# Mutating a minibinder against a DinB family protein

The starting design is a 93-residue minibinder that rests its second and third helices against a DinB family protein from Flavobacteriales.

Target sequence: MCFGHSILKFHIPTFLLETPFDALFVVPDGLNNHIFWNIAHCVATQQLLHYYLTGNDFRVDQKWVELYKKGTFPCFNEEEEDVENLVFILKETSKLLASDYDEGYFAEYKTYSTSFGLELRNIENAIIYNNIHEGIHLGHVMAQRKILLG

Starting binder: NNGPTREQARAFDPELQRLYDRLEALGGNTKALDHLIRLARKMADPATPPEARRKYGQQTIAIAEVFIEALRENGHDELADDVQAFYERVRAA

The predicted pose of the binder on its target:
Amino acid sequence: MCFGHSILKFHIPTFLLETPFDALFVVPDGLNNHIFWNIAHCVATQQLLHYYLTGNDFRVDQKWVELYKKGTFPCFNEEEEDVENLVFILKETSKLLASDYDEGYFAEYKTYSTSFGLELRNIENAIIYNNIHEGIHLGHVMAQRKILLG
Amino acid sequence: NNGPTREQARAFDPELQRLYDRLEALGGNTKALDHLIRLARKMADPATPPEARRKYGQQTIAIAEVFIEALRENGHDELADDVQAFYERVRAA
Repeated sequence: MCFGHSILKFHIPTFLLETPFDALFVVPDGLNNHIFWNIAHCVATQQLLHYYLTGNDFRVDQKWVELYKKGTFPCFNEEEEDVENLVFILKETSKLLASDYDEGYFAEYKTYSTSFGLELRNIENAIIYNNIHEGIHLGHVMAQRKILLG
Repeated sequence: NNGPTREQARAFDPELQRLYDRLEALGGNTKALDHLIRLARKMADPATPPEARRKYGQQTIAIAEVFIEALRENGHDELADDVQAFYERVRAA
């Protein structure tokens, strides 16, 4: 069982590569963020839920978490390199989560209460919740894509 | 038009030009190849610091793997094999 896999198996990396650059960074009228932010935010949240709450160092640069964690706003100076970097980060963090889980990195979990009232008491709870959270943001991405690309 | 120029093909690799043409003939999106070309230019630039060149190499590997997987999932196994052979040649250099 590929327990550590995120919903990134739903071809988000391919989507990033194939989407026109400008569309990734347009904030549609009435919304507060863009496609790139939603995907990058999923990475930041994955790191917080799995690594921070188990007392482990992030597997991404700490600046990534600071730029994209809950409550941040999109940056407007991203370049093609940032898209390429996000593709790398998505693939790398997915691989590292699986190997870190198998190696026992997540033995102690700091219990965390989500805004939905669900308590995360261990890494398995967190992985399940994170997959739901990624699904929510994939829904945002799909809606933004529809608005911007038809 | 999404096709690379003859000059771009000479700058990167004749096989890359042929991959581009085959992808276009299938009606496929060429943006993944555009990213690979962009990264190749960055790695070839003498001004690129060694640490940045290593990072571009890592990004190239990740993007190539995503592209190959997408091609296989869509039933384009011969094209995927050729992209993989190109990637392995570039990686070995």

On binder helix 2, H35 hydrogen-bonds to target E84 and R38 forms a salt bridge with it. On helix 3, Q58 and A62 meet target F88, I63 lies against L17, E84 and V87, and V66 against P13, T14, L17 and K91.

All structures and effects come from computation, with no experiment behind them. Each candidate mutates the binder and is compared with the baseline, the leading design at that point.

## Candidate 1

What does A62P do in helix 3?

Prediction: The binder is less likely to bind, by the model. Proline keeps alanine's contacts with target F88 and K91, but binder Q59, I63 and V66 lose touch with E84, V87 and K91, respectively. Lacking a backbone NH, proline may distort the helix.

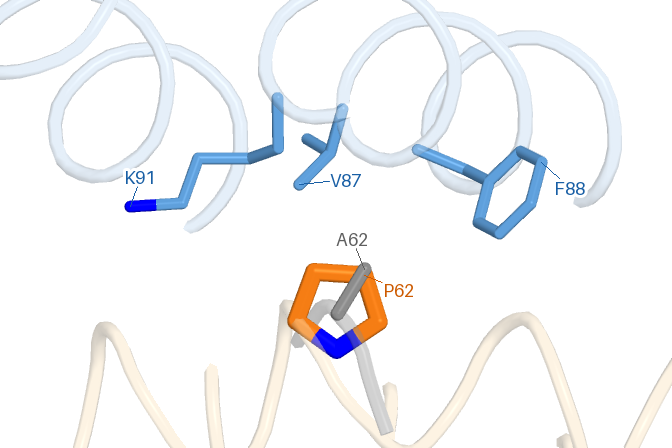
A62P near target V87, F88 and K91, with the old side chain gray, the new one orange and target residues blue. Throughout, dashed lines are the polar contacts of just the one model drawn; the discussion ignores those that don't recur across predictions.

## Candidate 2

How do L39A, Y56H, Q58L and A62Q fare together?

Prediction: Binding becomes less likely. Binder positions 39, 56 and 58 now only graze target E84, E81 and F88. New polar links, from binder Q62 to E92 and K31 to E80, apparently cannot offset the looser packing.

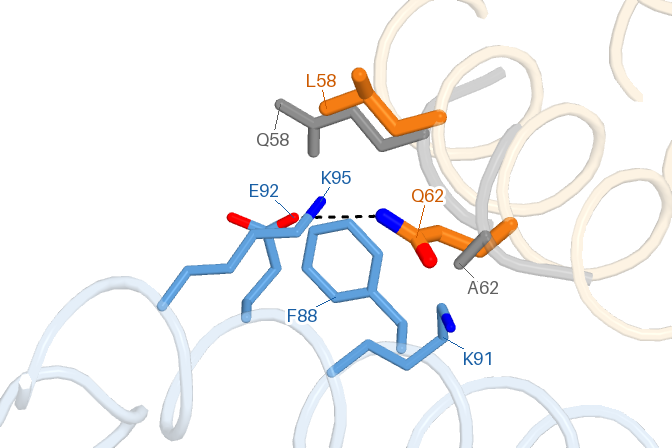
A62Q and Q58L beside target F88, K91, E92 and K95.

## Candidate 3

What follows from K31R, E65K, A70V and E73Y?

Prediction: This candidate is far less likely to bind, and the model cannot place it reliably. In the baseline, binder K31 touches target E18, T19 and P20, while E65 meets K91. Lysine at 65 could repel K91, but no mutation is isolated here.

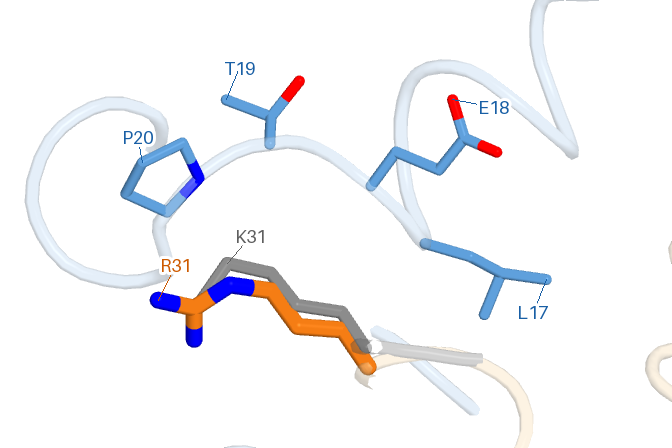
K31R, laid onto the baseline pose, near target L17, E18, T19 and P20.

## Candidate 4

What about L39F in helix 2?

Prediction: The modelled chance of binding falls. Phenylalanine touches target E84 as leucine does, but binder Y56, Q59 and I63 lose contacts with E81, E84 and V87. The larger ring may nudge helix 3 away.

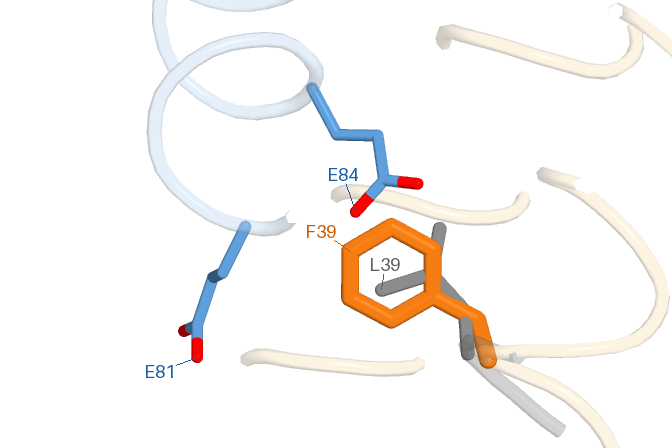
L39F beside target E81 and E84.

## Candidate 5

How does the set L39Y, Q58E, A62S and V66A perform?

Prediction: Binding is much less likely, with no dependable placement. Alanine would fill less of valine's space among target P13, T14, L17 and K91, and more polar groups would face F88. Either could contribute.

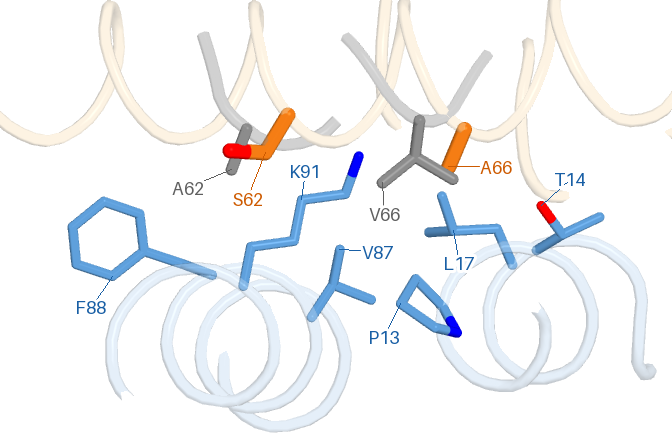
V66A and A62S with target P13, T14, L17, V87, F88 and K91.

## Candidate 6

What happens with K55I in helix 3?

Prediction: The design is less likely to bind. Neither side chain holds a consistent contact with the target, so the contacts leave this unexplained.

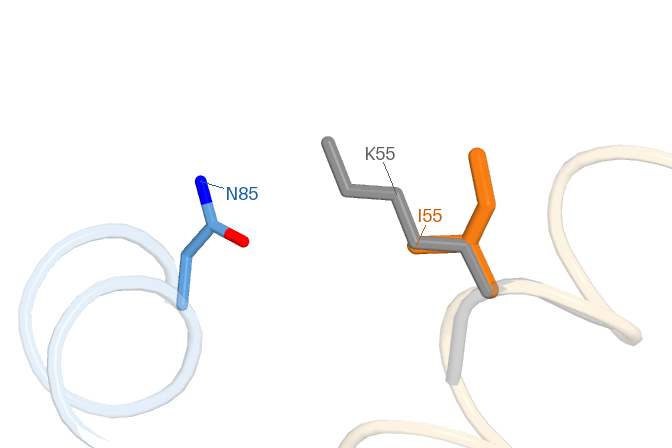
K55I near target N85.

## Candidate 7

How does A62E affect helix 3's fit?

Prediction: The likelihood of binding drops sharply, and the complex becomes uncertain. Alanine sits against target F88 and K91. Glutamate might seem a partner for that lysine, but its length and charge probably suit this close fit poorly.

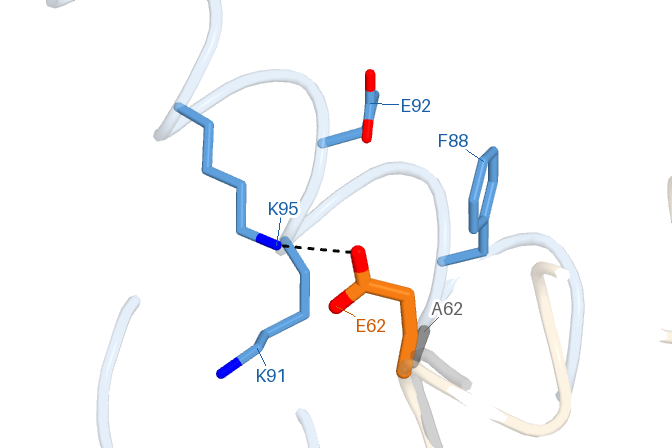
A62E among target F88, K91, E92 and K95.

## Candidate 8

What is the effect of I63G, also in helix 3?

Prediction: By the model, binding is far less likely, and no trustworthy arrangement emerges. Glycine removes the side chain spanning target L17, E84 and V87, probably leaving a cavity and loosening the helix.

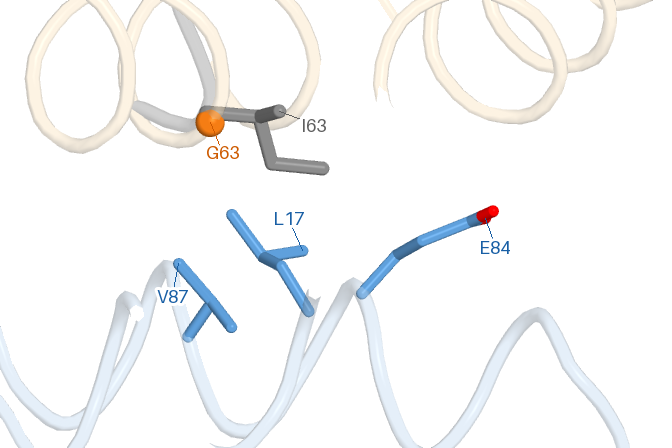
I63G, laid onto the baseline pose, with target L17, E84 and V87.

## Candidate 9

What do R38E, K55F, Y56N and E65I do jointly?

Prediction: They make binding much less likely and leave the binder's position unresolved. R38E swaps the salt-bridge partner of target E84 for an acid, also near E80 and E81. Repulsion is plausible, though the other mutations may share the blame.

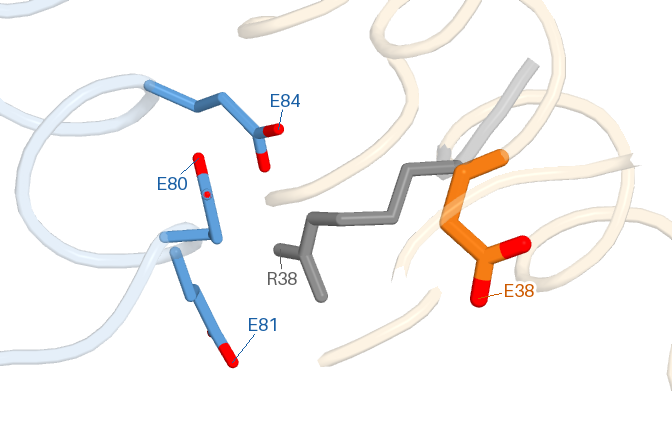
R38E, laid onto the baseline pose, facing target E80, E81 and E84.

## Candidate 10

Does E65S in helix 3 matter?

Prediction: The binder is about as likely to bind as before. Glutamate rests against target K91, whereas serine hardly reaches it, suggesting that this contact is dispensable. The baseline keeps E65.

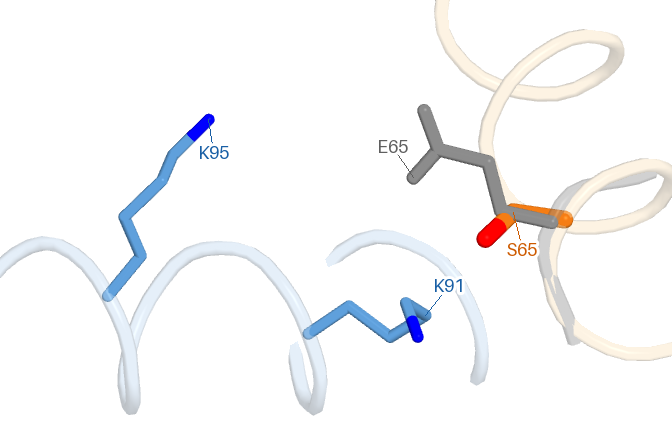
E65S near target K91 and K95.

## Candidate 11

What comes of H35K in helix 2?

Prediction: Binding becomes far less likely, without a reliable docking. Histidine both covers target L17 and hydrogen-bonds to E84. A flexible lysine complements the acid's charge but probably cannot reproduce the ring's fit.

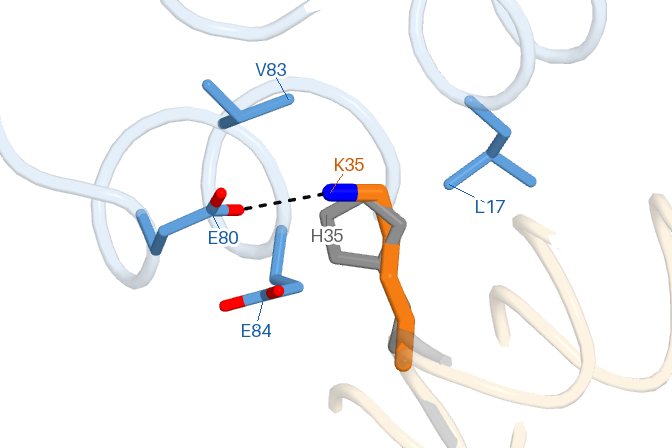
H35K with target L17, E80, V83 and E84.

## Candidate 12

How do A32Y, H35L, Y56R and V66W combine?

Prediction: This variant is much less likely to bind, and its placement is doubtful. Leucine cannot make histidine's hydrogen bond to target E84, and the large rings at 32 and 66 may crowd L17. These effects cannot be separated.

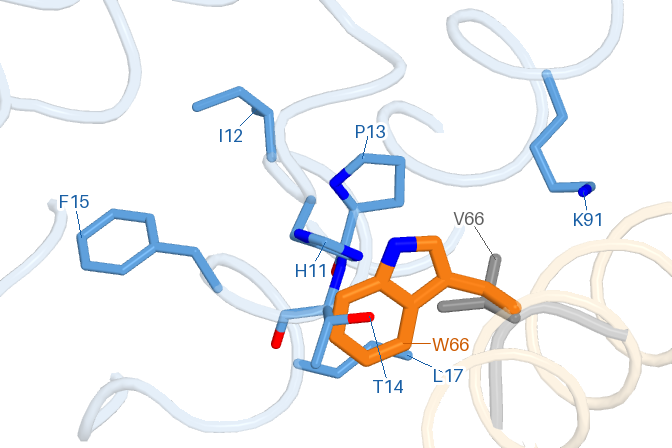
V66W, laid onto the baseline pose, near target H11, I12, P13, T14, F15, L17 and K91.

## Candidate 13

What does K31R do alone in helix 2?

Prediction: The binder is more likely to bind, by the model, and this becomes the baseline. Arginine keeps lysine's packing against target E18 and P20, though not T19, while binder H35 gains V83. Its broad, flat tip may seat better beside this target loop. Candidate 3's decline therefore seems to involve its other mutations.

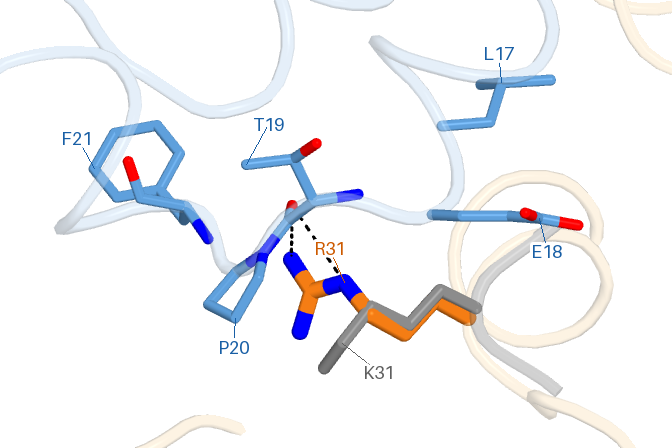
K31R beside target L17, E18, T19, P20 and F21.

## Candidate 14

What results from Q59V in helix 3?

Prediction: The chance of binding rises, so V59 is carried forward. Glutamine touches target E84 and N85 in the baseline; valine touches E84 and F88. A compact nonpolar group against the aromatic ring may outweigh the losses elsewhere: binder H35 with V83, R38 with E80, and K55's salt bridge to E81.

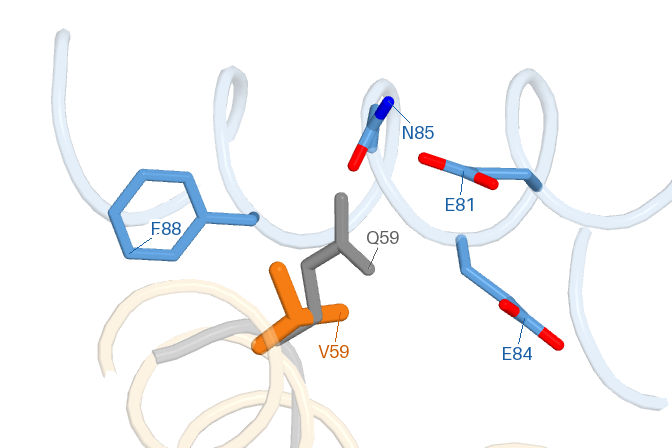
Q59V among target E81, E84, N85 and F88.

## Candidate 15

How do P14A, Y56R, Q58L and I63L work together?

Prediction: Binding is more likely, and all four join the baseline. R56 forms a salt bridge with target E81, which tyrosine by now only brushes. L58 offers F88 a nonpolar neighbour in place of glutamine, and L63 preserves the contacts with L17, E84 and V87. Binder position 14, in helix 1, has no lasting target contact either way.

Binder R38 regains E80, while R31 loses a hydrogen bond to the backbone of T19. No single mutation can be credited, and Y56R and Q58L also appear in earlier sets that fare worse.

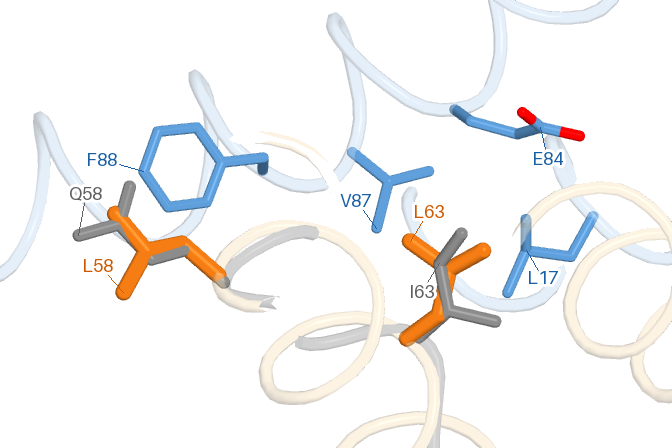
I63L and Q58L against target L17, E84, V87 and F88.

## Candidate 16

What happens with D21A, A32I, K55Q and V59I?

Prediction: The model finds binding far less likely. The binder shifts: position 32 leaves target L17, position 59 leaves E84 and F88, and binder L58 and A62 also lose F88. The bulkier isoleucines may not fit, but neither is tested alone.

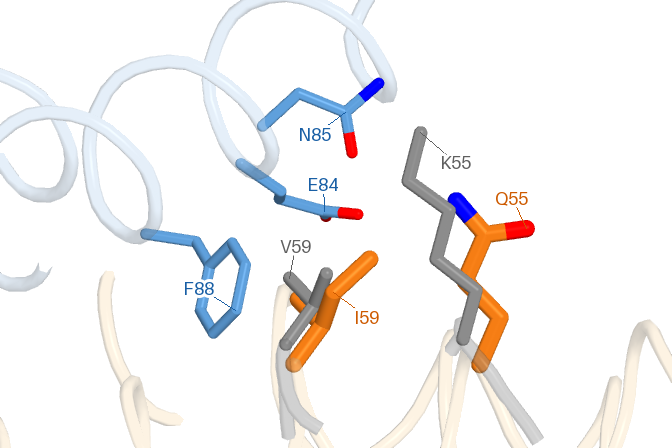
V59I and K55Q near target E84, N85 and F88.

## The resulting design

Candidate 15 is the best overall, carrying P14A, K31R, Y56R, Q58L, Q59V and I63L. By the model, it is far more likely to bind than the starting design, and its interface is confidently predicted.

Final binder: NNGPTREQARAFDAELQRLYDRLEALGGNTRALDHLIRLARKMADPATPPEARRKRGLVTIALAEVFIEALRENGHDELADDVQAFYERVRAA

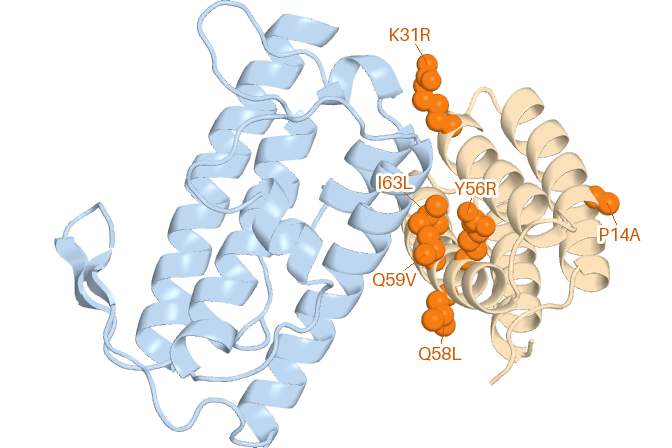
The final complex, with the target pale blue, the binder pale orange and side chains that differ from the start as orange spheres.

## What this target wants

The predictions favor a closely fitted nonpolar face on binder helix 3: valine at 59 and alanine at 62 against target F88, and leucine or isoleucine at 63 over L17 and V87. Leucine at 58 and valine at 66 complete that face, though their support comes only from combined mutations.

Around it, they favor histidine at binder position 35 for target L17 and E84, leucine at 39, and arginine at 31 beside E18 and P20. Arginines at 38 and 56 complement the acidic E80, E81 and E84, although neither is tested alone. Position 65 tolerates serine.

The predictions disfavor proline or glutamate at 62, glycine at 63, lysine at 35, phenylalanine at 39 and isoleucine at 55. Added bulk at 32 or 66 and an acid at 38 are also suspect, on weaker evidence.